The target is an isochorismatase family protein from Coprobacillus cateniformis, possibly a single domain of it.

Target sequence: MLVYHLQTVIEKHYPNSFYETNLHHKLIESEITELVVCGMMTHIYIDTTVRAAKDYGYQITLISDGCATKDLEWNGVTLPATLIQNVYMASLNKKFANVILSSEIV

Starting nanobody, numbered sequentially along the chain: QVQLVESGGGSVQAGGSLRLSCAASGQTSDILLMGWFRQAPGKEREGVAALFTYTGGSYYADSVKGRFTVSLDNAKNTVYLQMNSLKPEDTALYYCAALPGHIVIAGGRFEFDYWGQGTQVTVSA

Backbone model:
């Protein structure tokens, strides 16, 4: 598995790693068309970045146990992190990314 | 800034075991991935094992699967590499590495930001 670390040039205030960054330009310069994505948090930075990468035409592999999220609250209801993780992985899988486990990295 | 210090290397006969440790200090709160690499004389540095710090998800090079186990003690910011059934071809300088960040997007090779000095593992026939 080959990994290209996204440097600190990405602003933390923008969950989309492509928005107002040089990421797409760098990927094109390196002739990269297939991405592996991991990190946190699943429900915001990962979700937004994977969807944006798909819109750019990248093929994405998403490492599910390389991502983490937290409990969320909505209308006084606590949504457990494990449920949130599963919902987002299910939503992203196939349509936007090929979701795999770290043990499946070759 | 993160500093990584490896320990636990040494000499052992084939079939033996060693446990490497890598203690991380400094700004350790944002480390996403910790890994072990090795380099034998005249060879390229290669990835051995890595662990996602928040989940414990781990992966291994094919040459070490079933023999090596990576683990993390979050309280001590220390990653371990348990090496069992060692072979002479496992002889190498072993490095600990750390990758900080909120997100990693890869289309290339592993590019870890922080590296230890390495610890020698020598396996005799």
């Amino acid at each position: 598995m080959l990994v290209y670390h996204l440097q600190t040039v990405i602003e933390k205030h923008y969950p989309n790693s492509f928005y107002e960054t040089n990421l797409h330009h760098k990927l094109i310069e390196s002739e990269i068309t297939e991405l592996v994505v991991c990190g946190m948090m699943t429900h915001i930075y990962i979700d937004t970045t994977v969807r944006a990468a798909k819109d750019y035409g990248y093929q994405i592999t998403l490492i599910s146990d390389g991502c983490a999220t937290k409990d969320l609250e909505w209308n006084g209801v606590t949504l457990p992190a494990t449920l949130i993780q599963n919902v987002y992985m299910a939503s992203l899988n196939k349509k936007f990314a090929n979701v795999i486990l770290s043990s499946e990295i070759v | 800034q993160v500093q990584l210090v490896e320990s636990g290397g040494g000499s052992v006969q084939a079939g033996g075991s060693l446990r490497l440790s890598c203690a991380a200090s400094g700004q350790t709160s944002d480390i996403l991935l910790m890994g072990w690499f090795r380099q034998a004389p005249g060879k390229e540095r290669e990835g051995v094992a890595a662990l996602f710090t928040y989940t414990g998800g781990s992966y291994y090079a094919d040459s070490v699967k079933g023999r090596f186990t990576v683990s993390l003690d979050n309280a001590k910011n220390t990653v371990y590499l348990q090496m069992n059934s060692l072979k002479p071809e496992d002889t190498a300088l072993y490095y600990c590495a750390a990758l900080p960040g909120h997100i990693v997007i890869a289309g290339g090779r592993f590019e870890f930001d922080y590296w230890g000095q390495g610890t020698q593992v020598t396996v005799s026939a």

Nothing here was measured in a lab: every structure is computed, and every outcome is a model's judgment of the interface.

Trial 1. What happens when the binder's CDR2 takes F52Y and Y54H together?

Prediction: The modelled interaction gets weaker. Binder F52 rests against target C38, I63, G66 and S102, and tyrosine trades the S102 contact for D65. H54 meets target M40, as Y54 did. Both swaps bring more polar rings to largely nonpolar partners, which may be the cost, though their effects cannot be separated. The starting design remains the current lead.

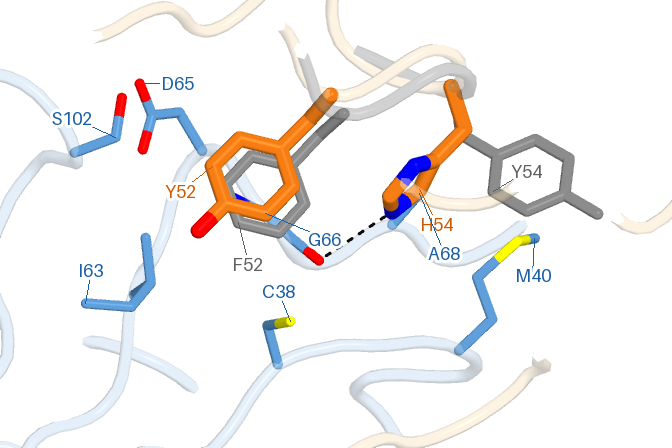
F52Y and Y54H near target C38, M40, I63, D65 and G66, with old side chains in gray, new ones in orange and target residues in blue. Here and below, any dashes link polar atoms that lie close in one sampled model; the description keeps to bonds found in a majority of the models.

Trial 2. How does the binder fare with G57Q in CDR2 and A106M in CDR3?

Prediction: It is far less likely to bind, by the model. Binder G57 only grazes target D65 and S102, while A106 makes a backbone-to-backbone hydrogen bond with target V36. With longer side chains at both positions, the model cannot place the binder reliably. This trial cannot say which swap is responsible, and neither is kept.

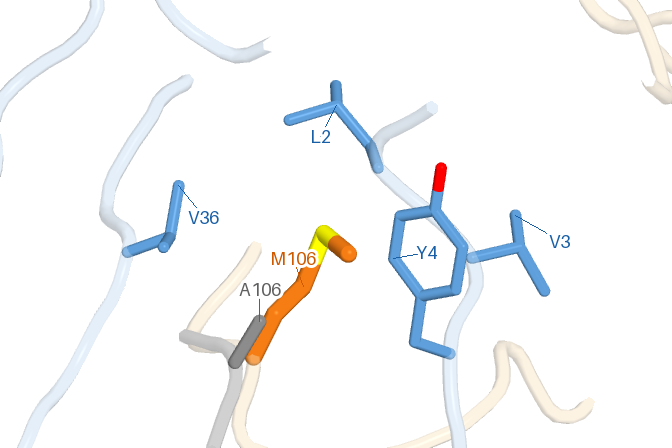
A106M beside target L2, V3, Y4 and V36.

Trial 3. What does S58H, in CDR2, do on its own?

Prediction: Expected binding stays about the same. Binder residue 58 hydrogen-bonds to target S102 through its backbone, whether it is serine or histidine. That bond needs no particular side chain, and the ring finds no new partner. The current lead keeps its serine.

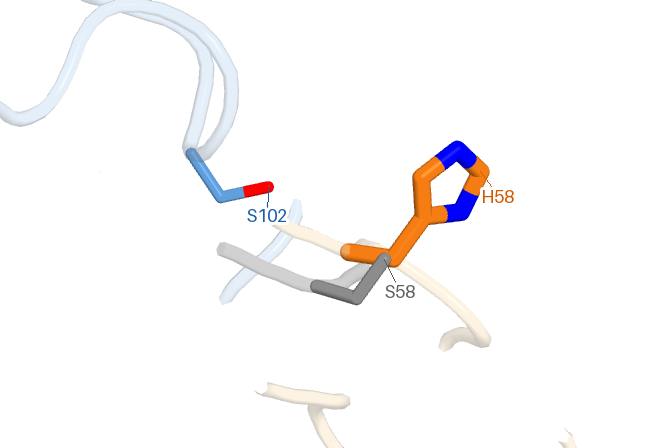
S58H beside target S102.

Trial 4. What is the effect of F112Y in CDR3?

Prediction: This swap is expected to help. Neither phenylalanine nor tyrosine at binder position 112 touches the target consistently, so the contacts do not explain the gain. The added hydroxyl might influence how the loop sits, but that is conjecture. The F112Y design becomes the current lead.

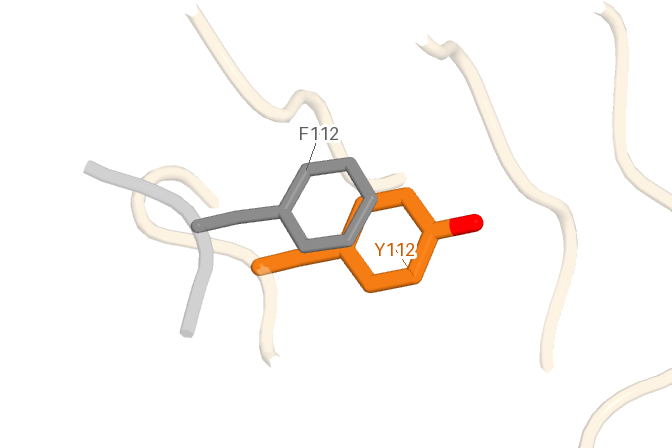
F112Y, with no target residue close enough to be drawn.

Trial 5. How does the current lead respond to T55F in CDR2 with P100L in CDR3?

Prediction: The pair is predicted to diminish binding sharply. Binder T55 lies against target D65 and hydrogen-bonds to its backbone, whereas P100 has no consistent partner. After the swaps, no dependable binding arrangement emerges. Phenylalanine lacks threonine's hydroxyl, and removing proline can loosen a loop, so either change could be at fault. Both are dropped.

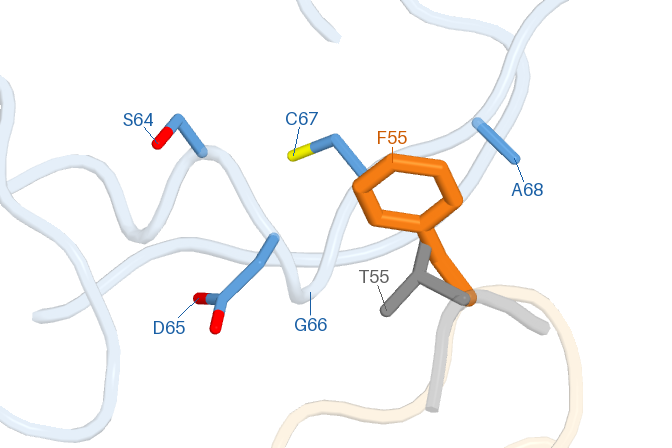
T55F beside target residues S64 through A68.

Trial 6. What happens with A106M alone?

Prediction: The modelled interaction gets much weaker. In the current lead, binder A106 sits against target V3 and pairs its backbone with V36. Methionine leaves the model unable to settle on a docked position, perhaps because it fits poorly beside these target strands. This swap could therefore account for trial 2, leaving G57Q's effect unknown. Alanine stays.

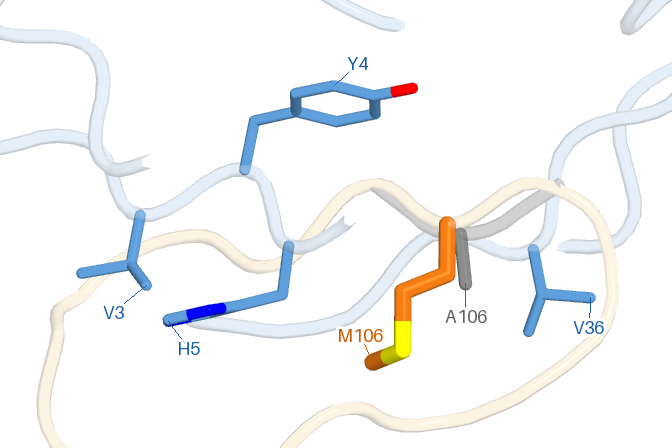
A106M beside target V3, Y4, H5 and V36.

Trial 7. What does S58K do in CDR2?

Prediction: Lysine here is expected to hurt. The backbone bond from binder position 58 to target S102 survives, but binder L32 loses touch with target C38, and binder E111 loses its backbone hydrogen bond to target H5. Since histidine is tolerated, lysine's charge or reach may shift the binder, though no local contact shows how. The current lead is unchanged.

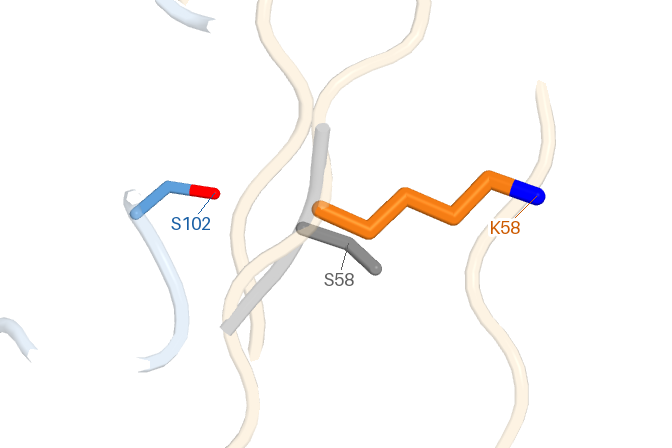
S58K beside target S102.

Trial 8. How does V104W, in CDR3, affect the design?

Prediction: By the model, the binder is much less likely to bind. Its V104 makes a backbone-to-backbone hydrogen bond with target C38, and with tryptophan the placement of the binder becomes uncertain. Valine is compact and favors an extended backbone, so a large indole ring plausibly crowds out this close pairing. Valine is retained.

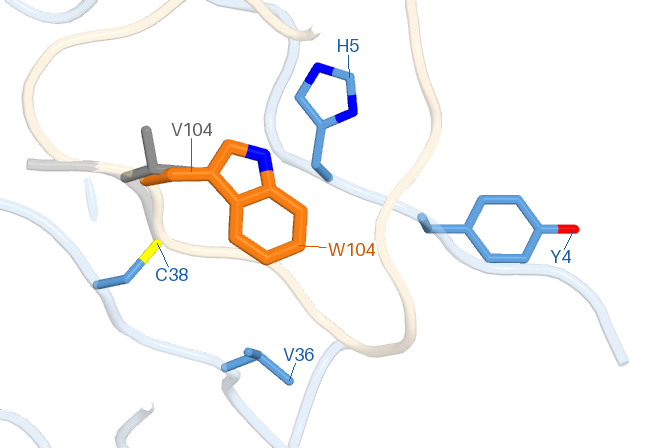
V104W near target Y4, H5, V36 and C38.

Trial 9. What comes of the neighboring CDR3 swaps I105L and A106Q?

Prediction: Together they are predicted to diminish binding. Binder I105 pairs its backbone with target Y4 and nestles against L35, V37 and T49, but leucine keeps only V37. Q106 holds the backbone bond to target V36 while losing V3. Elsewhere, binder I103 parts from target T49, and binder E111 from target H5.

Leucine branches farther from the backbone than isoleucine and may fit less well, though either swap could contribute. Glutamine's presence in a docked design suggests that length alone does not explain methionine's effect at 106. Neither swap is kept.

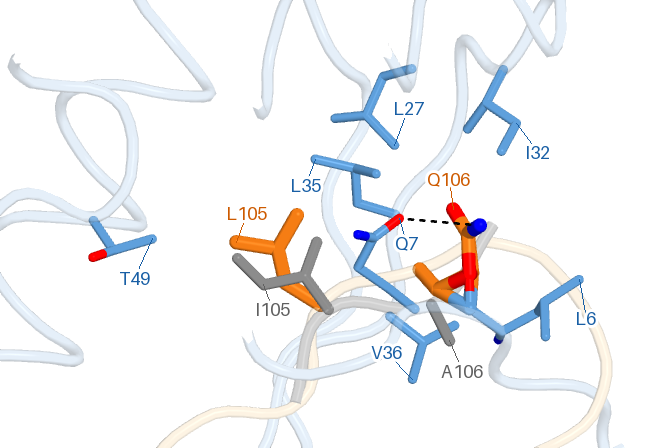
I105L and A106Q near target L6, Q7, I32, L35, V36 and T49.

Trial 10. What if Y54F in CDR2 is combined with H102E in CDR3?

Prediction: The modelled interaction gets stronger. Binder F54 lies against target M40 just as tyrosine did, and binder E102 preserves histidine's backbone pairing with M40. These unchanged contacts do not explain the gain. A ring without a hydroxyl may suit the greasy methionine, or glutamate may suit its surroundings better, but neither swap is tested alone. Both enter the current lead.

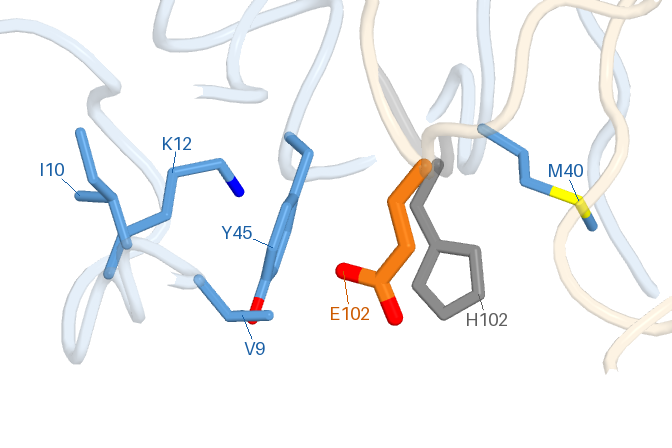
H102E near target V9, I10, K12, M40 and Y45.

Trial 11. How do I103F and I105V play out in CDR3?

Prediction: The design is less likely to bind, by the model. Binder I103 touches target I46 and T49, and phenylalanine adds V37 and Y45. The shorter V105 keeps target L35 and V37 but loses T49, while binder L32 loses target C38. The ring may displace the loop, or valine may leave a gap; reaching more neighbors need not mean fitting better. Both isoleucines stay.

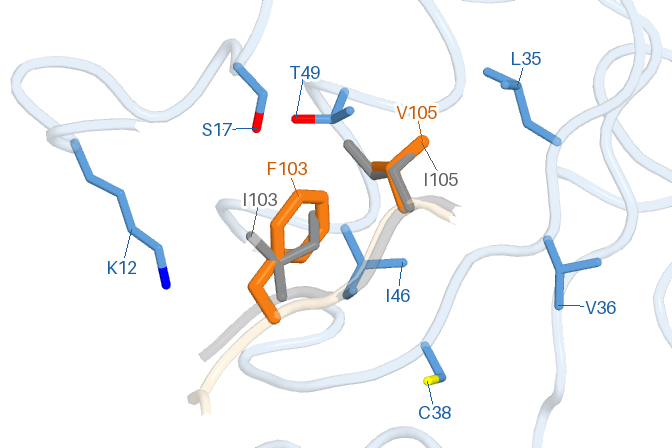
I103F and I105V near target L35, V36, C38, I46 and T49.

Trial 12. What follows from G57A in CDR2 plus L99I and D113M in CDR3?

Prediction: The three together are predicted to boost binding. Binder A57 rests on target D65, which glycine only brushed. I99 reaches target Y4, where leucine had no steady partner. D113 scarcely met target H5, whereas M113 lies against Y4 and V9 and hydrogen-bonds to Y4 through its backbone.

The rest of CDR3 adjusts too. Binder P100 meets target Y4, and binder E102 touches target M1 and pairs its backbone with L2. In exchange, binder I103 gives up target T49, and binder I105 gives up V37 and T49. Nonpolar side chains gathering around the Y4 ring plausibly anchor the target's N-terminal stretch, although no single swap can be credited. All three join the current lead.

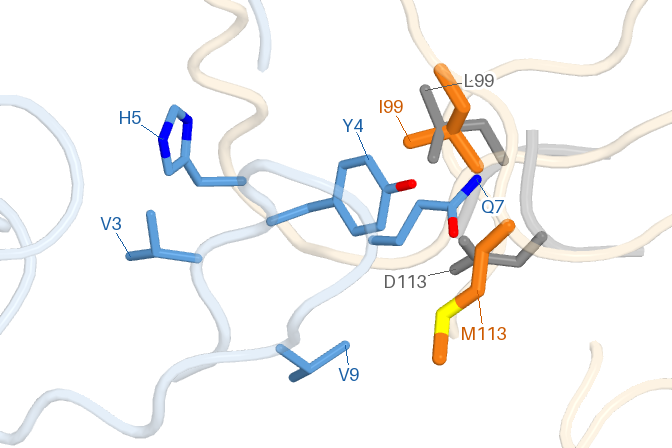
D113M and L99I near target V3, Y4, H5, Q7 and V9.

Trial 13. What difference does G107A make in CDR3?

Prediction: The modelled interaction is essentially unchanged. Binder G107 skims target H5, I32 and E34, and alanine's methyl group settles against I32. There seems to be room for it, but this small contact brings no clear benefit. The current lead keeps glycine.

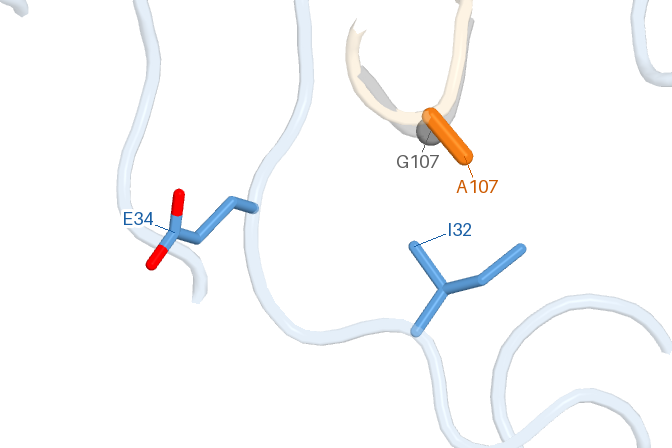
G107A beside target I32 and E34.

Trial 14. What about S58A in CDR2?

Prediction: It is expected neither to help nor to hurt. In the current lead, binder S58 makes only glancing contact with target S102, and alanine does likewise. Serine's hydroxyl apparently contributes little here. The swap is not carried forward.

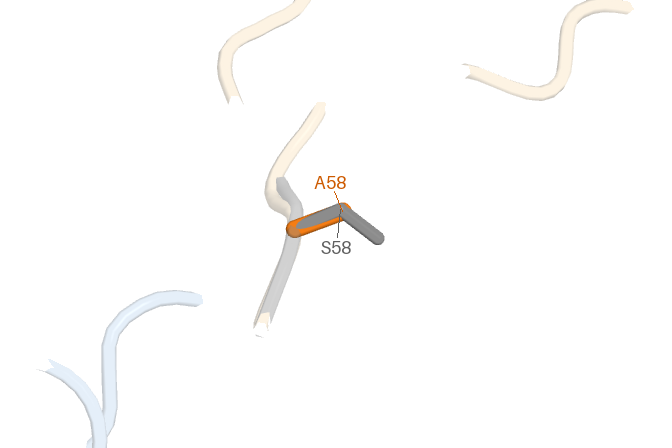
S58A, with no target residue close enough to be drawn.

Trial 15. How does the binder respond to L32N in CDR1, S58A in CDR2 and I105V in CDR3?

Prediction: This combination is expected to hurt badly. Binder L32 presses on target G39, while the polar asparagine only brushes C38 and G39. Binder I105 lies against target V3 and L35, with backbone bonds to Y4 and H5; valine replaces all this with backbone pairing to V36. Binder F54 also loses target A68, and binder E102 loses target M1.

Position 58 still just grazes target S102. Because S58A is neutral alone, the damage probably comes from L32N, I105V or both. The current lead stands.

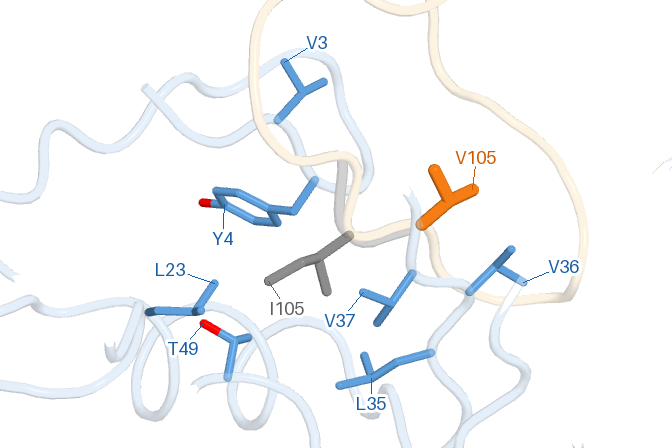
I105V near target V3, Y4, L35, V36, V37 and T49.

Trial 16. What happens when S58A and G107A are made together?

Prediction: The design is about as likely to bind as the current lead, by the model. Each alanine behaves as it does alone: binder A58 hardly reaches target S102, and A107 leans on target I32, which glycine only skimmed. Combining them reveals no added benefit, and neither is adopted.

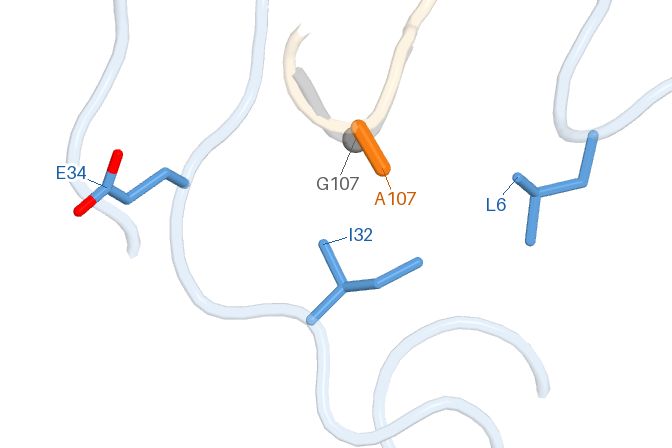
G107A near target L6, I32 and E34.

The best design overall comes from trial 12 and carries Y54F, G57A, L99I, H102E, F112Y and D113M. It is far more likely to bind than the starting nanobody, by the model, and its interface is predicted with confidence.

Final sequence: QVQLVESGGGSVQAGGSLRLSCAASGQTSDILLMGWFRQAPGKEREGVAALFTFTGASYYADSVKGRFTVSLDNAKNTVYLQMNSLKPEDTALYYCAAIPGEIVIAGGRFEYMYWGQGTQVTVSA

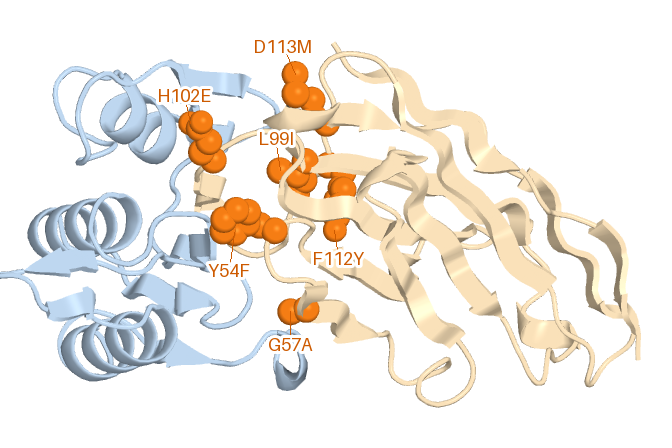
The whole final complex, with the target in pale blue, the binder in pale orange and side chains that differ from the start as orange spheres.

For this target, the predictions favor a CDR3 that pairs backbone to backbone with exposed strands and adjoining loops. Binder residues 102 to 106 run between target L2 and Y4 on one hand and V36, C38 and M40 on the other. The preferred stretch has glutamate at 102, the beta-branched I103, V104 and I105, and a small alanine at 106. Nonpolar binder I99, P100 and M113 gather around target Y4, while binder F110 covers target V36 and C38. Tyrosine is favored at binder 112, whose backbone bonds to target Q7 in the final model.

Outside CDR3, the favored design puts binder L32 on target G39 and aromatic rings on nonpolar patches: binder F52 on target C38 and I63, F54 on M40 and A68, and Y59 on the target's own I105. Small binder residues T55 and A57 meet target D65, with T55 hydrogen-bonding to its backbone. Binder positions 58 and 107 accept alanine without gain.

The clearest things to avoid, each predicted to hurt on its own, are tryptophan at binder 104, methionine at 106 and lysine at 58. Evidence from combined swaps also argues, less firmly, against more polar residues at 32, 52 and 54, phenylalanine at 55 or 103, and replacing the binder's P100 or I105.